The target is a signal transduction protein.

Target sequence: MGVDNTPVEKLMSTDLLTVTPDTDISEAAAILLDEGVGSLIVLDTEENLAGVLTSTDFVAVVSGDHSSYSGTVRDHMTQNVLTVPSTATLHDVAVKMIREDVQHLPVASNKNEIVGMVSATDLTAQLTYMGSSGTD

Starting binder sequence: MSLADLLLEALVRYYEREIRDYRAVRAAAESNAEGGAAARRLEEAYERKLRRRIRRLRRGRRKTRNPETRDTYRTLANEFMPAL

Co-folded model of the target and the binder:
């Protein structure tokens, strides 16, 4: 059909960067800086989704009284993480990002494994070409 | 609301969050001059990210024929320039 039926699995990032809840927040910061990513997926030792750590969460860490990054990912991560299934459409993803005011969504398989991450910027390629029908 | 409208709104919210986060990191780095290399590296990483966003917006603006998308890309790129 059209672009609005495109499943998120065709656009998502599959090279996931993960940490555990017990990872030092300073180590998580180093991963963000060195890899240039906007978010990290937090998996427990059984590889279940425990949380997400985003650049917004990290702003709170650097703004504290201490210049040291104390604590662990568990102390700073977002719990109750919203996800989308791999079959979700771009429409579904955009609606959820807007409704829930989130900019990154982990993508879960039908077995509840996290298989990817989608961000609002992943949607940009679709925007660029959407005016092409008939005139572009 | 069309799919294009939804995608544009999601993209606008994303970029506004990115600008807000960068400003907060910069302010923290200025307040924590004694915080040293880690705060400075974080600020530099955010600046590199914003510069990539501007380049992507400009490329997309040149490629798209949709007027609303083109105007949105232009507006967003203009919002990022003062942040840098």
């Amino acid at each position: 059909m059209g672009v609005d039926n495109t499943p998120v699995e065709k656009l998502m990032s599959t090279d996931l960067l993960t940490v555990t809840p017990d990872t030092d927040i300073s180590e998580a910061a180093a991963i963000l800086l060195d890899e240039g990513v906007g978010s990290l997926i937090v998996l427990d030792t059984e590889e279940n989704l425990a949380g997400v750590l985003t650049s917004t969460d990290f702003v709170a860490v650097v703004s504290g009284d201490h210049s040291s990054y104390s604590g662990t990912v568990r102390d700073h991560m977002t719990q109750n993480v919203l996800t989308v299934p791999s079959t979700a459409t771009l429409h579904d993803v955009a609606v959820k990002m807007i409704r829930e005011d989130v900019q990154h969504l982990p993508v879960a398989s039908n077995k509840n494994e996290i298989v990817g991450m989608v961000s609002a910027t992943d949607l940009t390629a679709q925007l660029t070409y959407m005016g092409s029908s008939g005139t572009d | 609301m069309s799919l294009a409208d939804l995608l544009l709104e999601a993209l606008v919210r994303y970029y506004e969050r990115e600008i807000r986060d960068y400003r907060a990191v910069r302010a923290a780095a200025e307040s924590n001059a004694e915080g040293g290399a880690a705060a400075r590296r974080l600020e530099e990483a955010y600046e590199r990210k914003l510069r990539r966003r501007i380049r992507r917006l400009r490329r997309g603006r040149r490629k798209t024929r949709n007027p609303e998308t083109r105007d949105t890309y232009r507006t967003l790129a203009n919002e990022f320039m003062p942040a840098l």

All structures and binding effects described here are predicted by computation rather than measured in a laboratory.

## Mutant 1

Once R53->K is in the sequence, predicted affinity is about unchanged. In the binder's second helix, R53 rests against target T121, whereas lysine keeps the charge but only grazes it. This contact seems to contribute little, and the starting design remains the parent.

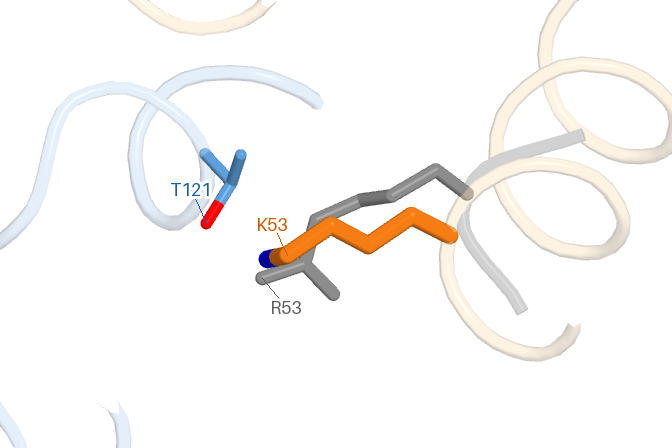
R53->K beside target T121, with the old side chain gray, the new one orange and the target blue. Each close-up shows one of several predicted models, with close polar atoms joined by dashes; the description keeps to bonds found in a majority of the models.

## Mutant 2

Together, Y15->L, D21->M, A28->L and N32->S are predicted to impair binding. On the parent's first helix, Y15 meets target T121, A28 meets target V62, and D21 hydrogen-bonds to target S55 and T56. Methionine is poorly suited to those bonds, but the mutant has no reliable modelled placement, so the cause is uncertain.

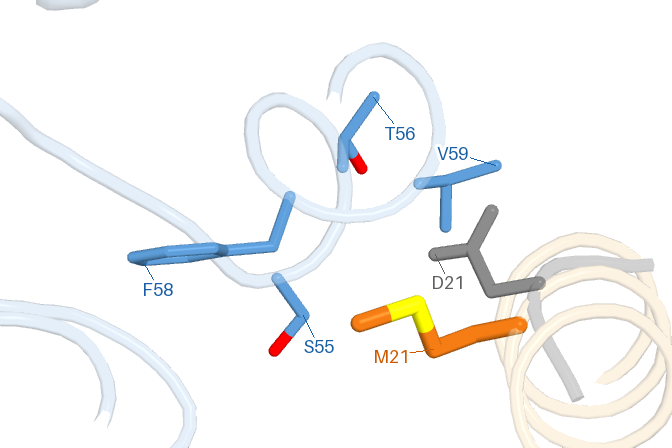
D21->M near target S55, T56 and V59.

## Mutant 3

If Y15->F, D21->E, L42->K and Y46->S are engineered into this binder, the target is expected to find it a looser partner. Lysine puts a charge where binder L42 meets the hydrophobic target residues L33 and V62, and serine lacks the reach of Y46 toward target S55. Either could hurt, though the complex is too uncertain to tell.

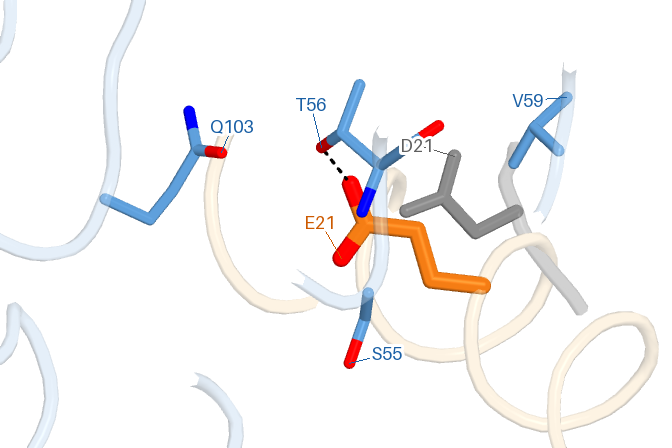
D21->E near target S55, T56 and Q103.

## Mutant 4

With R65->Q in place, computed affinity stays about level. This binder loop position goes from having no stable contact to lying against target S132. An added contact need not bring a gain, and the parent is kept.

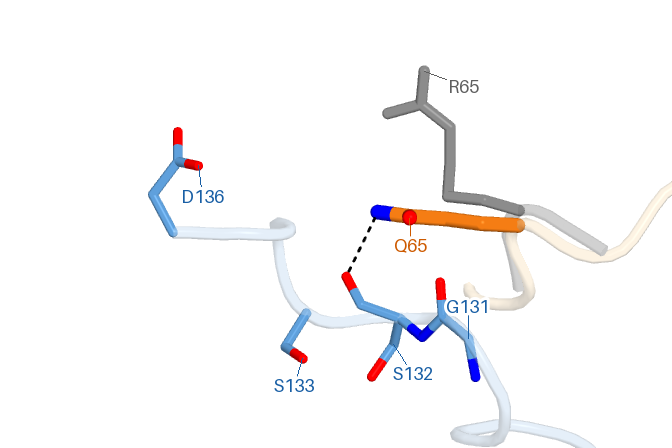
R65->Q near target G131, S132 and S133.

## Mutant 5

Combining L7->N, A10->F, Y14->L and D21->L is predicted to weaken binding. On the first helix, this makes the partner of target L123 and L127 polar, enlarges the neighbor of target I98, removes a ring beside target A120 and deletes the carboxylate at target S55 and T56. No dependable bound structure emerges, and no single mutation can be blamed.

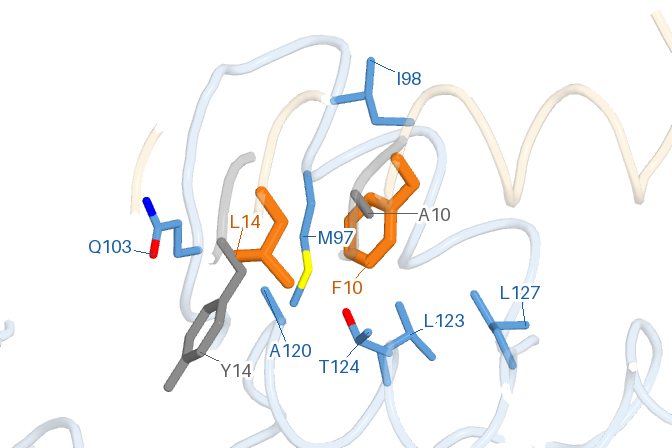
A10->F and Y14->L near target I98, Q103 and A120.

## Mutant 6

If A10->I is built in, the target is expected to find the binder a far tighter partner. Alanine, on the first helix, packs only against target I98, while isoleucine also reaches A94, M97, A120 and T124. Its branched hydrocarbon probably fills a largely hydrophobic pocket that alanine leaves partly empty. This mutant becomes the parent.

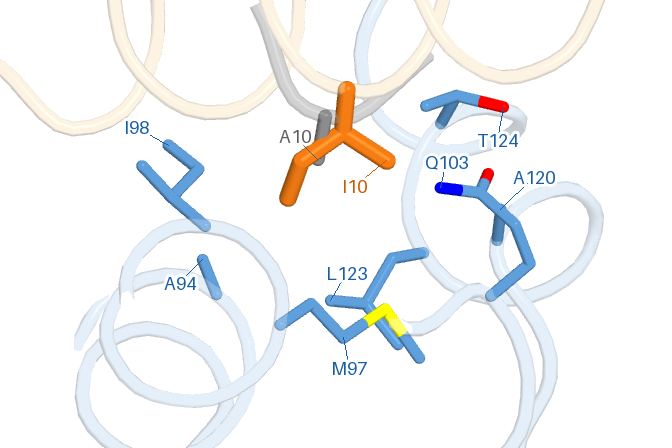
A10->I among target A94, M97, I98, A120 and T124.

## Mutant 7

Once R53->E is introduced, predicted affinity hardly moves. Glutamate only brushes target T121, where arginine sits snugly. Since both lysine and glutamate are tolerated, charge seems unimportant here. The parent stays.

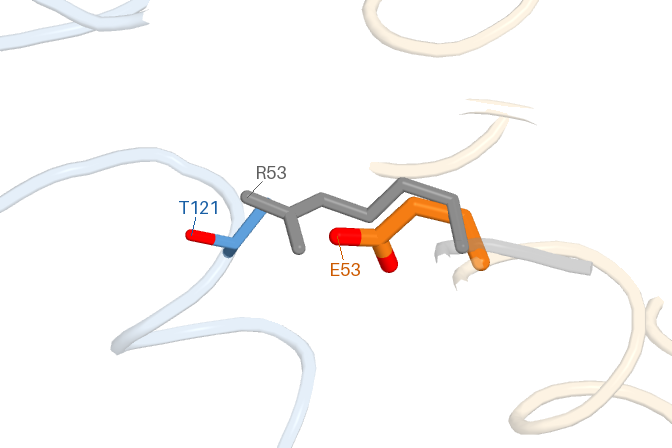
R53->E beside target T121.

## Mutant 8

A28->E, L42->F, R53->E and Y73->W together impair predicted binding. Binder F42 adds a contact with target Y69, but E28 largely withdraws from target V62, and W73, on the third helix, trades hydrogen bonds to target T128 for packing against L127. R53->E is neutral alone, so the cost probably lies among the other mutations.

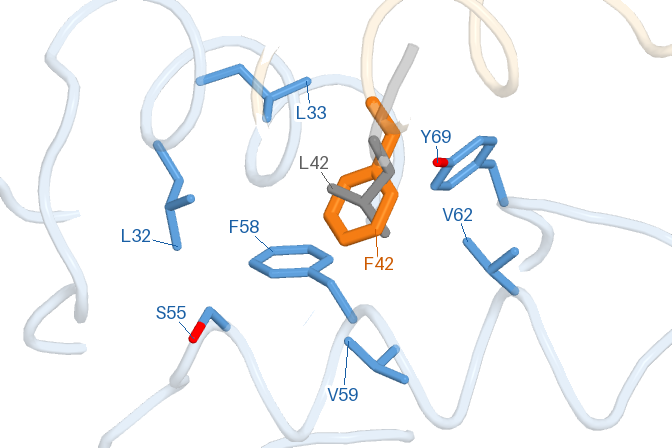
L42->F among target L33, F58, V62 and Y69.

## Mutant 9

With R56->N engineered in, the target is predicted to hold the binder about as well as before. R56, on the second helix, only skims target T121, so little seems lost when asparagine makes no lasting contact. The mutation is not kept.

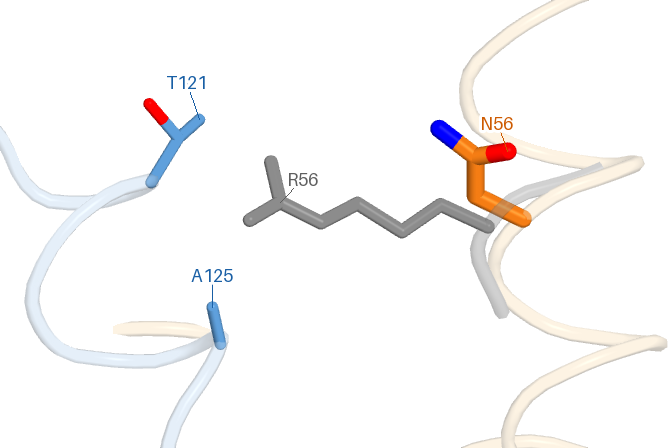
R56->N near target T121 and A125.

## Mutant 10

Once I10->L, R41->F, L42->T and R53->K are present, computed affinity is far lower. Binder L10 stays in the pocket but exchanges target A94 for L123. The smaller, more polar T42 keeps target V62 while losing L33 and F58. Poorer hydrophobic fit at either site is plausible, but neither is tested alone.

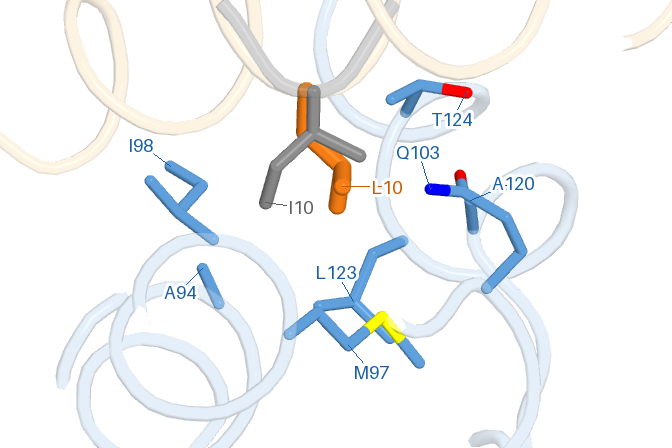
I10->L among target A94, I98, A120 and L123.

## Mutant 11

L6->V is expected to impair binding. From the first helix, leucine spans target H91, A94 and I98, while valine retains only A94. Both are hydrophobic, which suggests that this position also needs length.

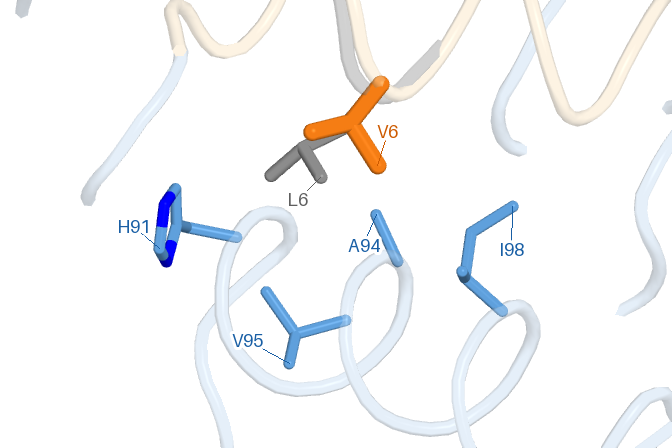
L6->V near target H91, A94 and I98.

## Mutant 12

If Y73->Q is engineered in, the target is predicted to find a much looser partner. Tyrosine hydrogen-bonds to the backbone and side chain of target T128, whereas glutamine holds no stable contact. Binder T64 also stops packing against that threonine. The long, rigid ring probably positions its hydroxyl in a way glutamine cannot imitate.

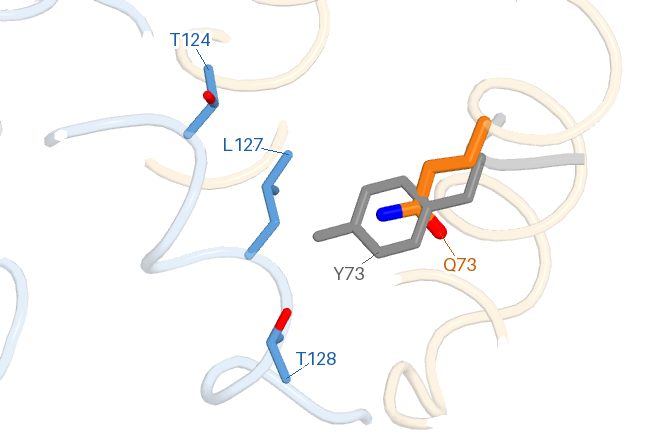
Y73->Q near target T124, L127 and T128.

## Mutant 13

With R13->E, Y46->L, K49->Q and G60->A in the sequence, predicted affinity falls sharply. Binder R13 forms a salt bridge with target D101 and a hydrogen bond to the backbone of target I98. Glutamate loses both and brings like charges together. Binder L46 also gives up tyrosine's hold on target S55, so the penalty may be shared.

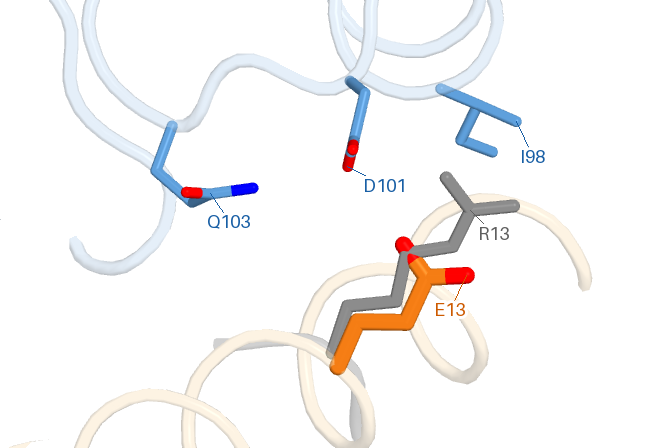
R13->E near target I98, D101 and Q103.

## Mutant 14

L7->F, I10->A, Y14->L and Y46->L are predicted to impair binding severely. Binder F7 gains target L90 and A94, but A10 nearly vacates its pocket, L14 loses target T121 and L46 scarcely reaches target S55. Given the effect of A10->I alone, reversing it probably accounts for part of the loss.

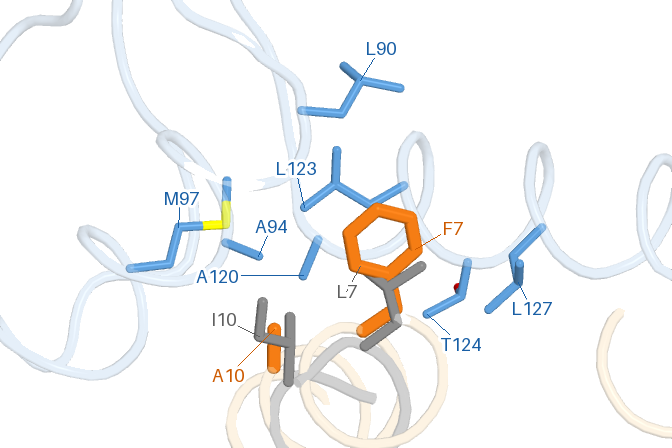
L7->F and I10->A near target L90, A94, M97 and L123.

## Mutant 15

If S2->T, V25->A, G35->N and R65->D are introduced, the target is expected to find a tighter partner. On the second helix, N35 lies against target V62 and hydrogen-bonds to its backbone, where glycine has no stable contact. Nearby binder N32 now bonds to that backbone too.

Binder T2 remains off the interface, A25 eases away from target V59, and D65 only grazes the target loop around S132. The new hydrogen bonds are a plausible source of the gain, although no mutation is isolated. This mutant becomes the parent.

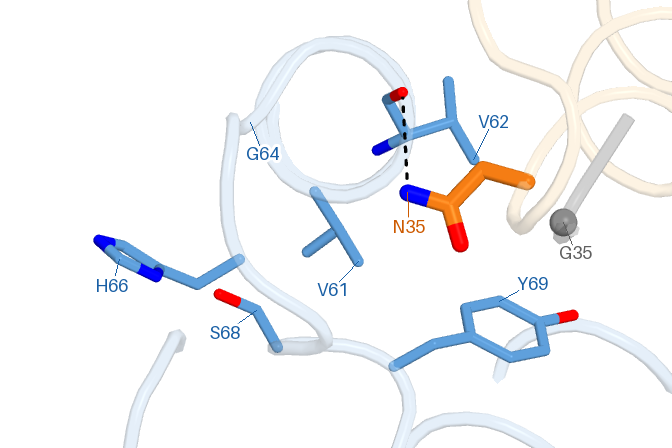
G35->N near target V61, V62 and G64.

## Mutant 16

Once L6->A, L8->F, Y14->R and A39->V are in place, computed affinity is far lower. Shortening binder L6 echoes the loss with valine, and arginine puts a charge where Y14 rests on target A120 and T121. Without a trustworthy model of the complex, these explanations remain tentative.

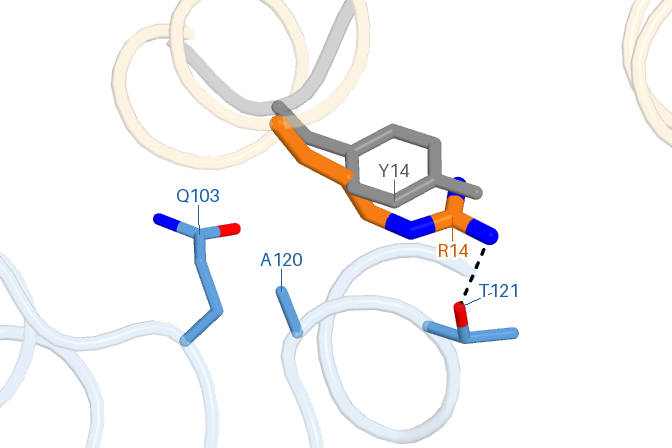
Y14->R near target Q103, A120 and T121.

## Mutant 17

A24->T is predicted to make little difference to binding. On the first helix, threonine turns a glancing contact with target V59 into closer packing, and binder A28 gains target S63. The contacts do not explain why no gain follows, and the parent is retained.

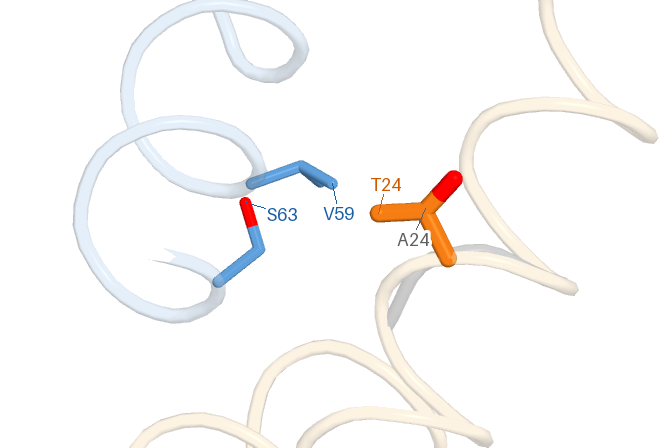
A24->T near target V59 and S63.

## What this target wants

The best design is mutant 15, which carries S2->T, A10->I, V25->A, G35->N and R65->D. It has a confidently modelled interface and is predicted to bind far better than the starting binder.

Final sequence: MTLADLLLEILVRYYEREIRDYRAARAAAESNAENGAAARRLEEAYERKLRRRIRRLRRGRRKTDNPETRDTYRTLANEFMPAL

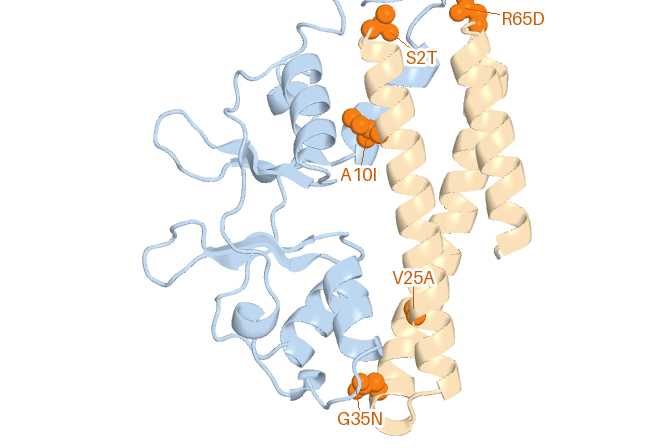
The final complex, with the target pale blue, the binder pale orange and side chains that differ from the start as orange spheres.

The predictions favor a hydrophobic face on the binder's first helix, with isoleucine at position 10 in the pocket around target M97, I98 and A120, and leucine at position 6 spanning target H91, A94 and I98. They also favor tyrosine at binder position 73, hydrogen-bonded to target T128. Single mutations support each of these choices.

Evidence from combined mutations is less direct. It favors binder R13 opposite target D101, binder D21 and Y46 as polar partners for target T56 and S55, and binder L42 on the hydrophobic patch of target L33, F58 and V62. It also supports keeping binder Y14 against target A120 and T121, and binder N35 at the backbone of target V62.

Binder positions 24, 53, 56 and 65 tolerate the single mutations tried. The changes to avoid, according to the predictions, are shrinking the hydrophobic anchors, replacing binder Y73 and, probably, placing a negative charge beside target D101.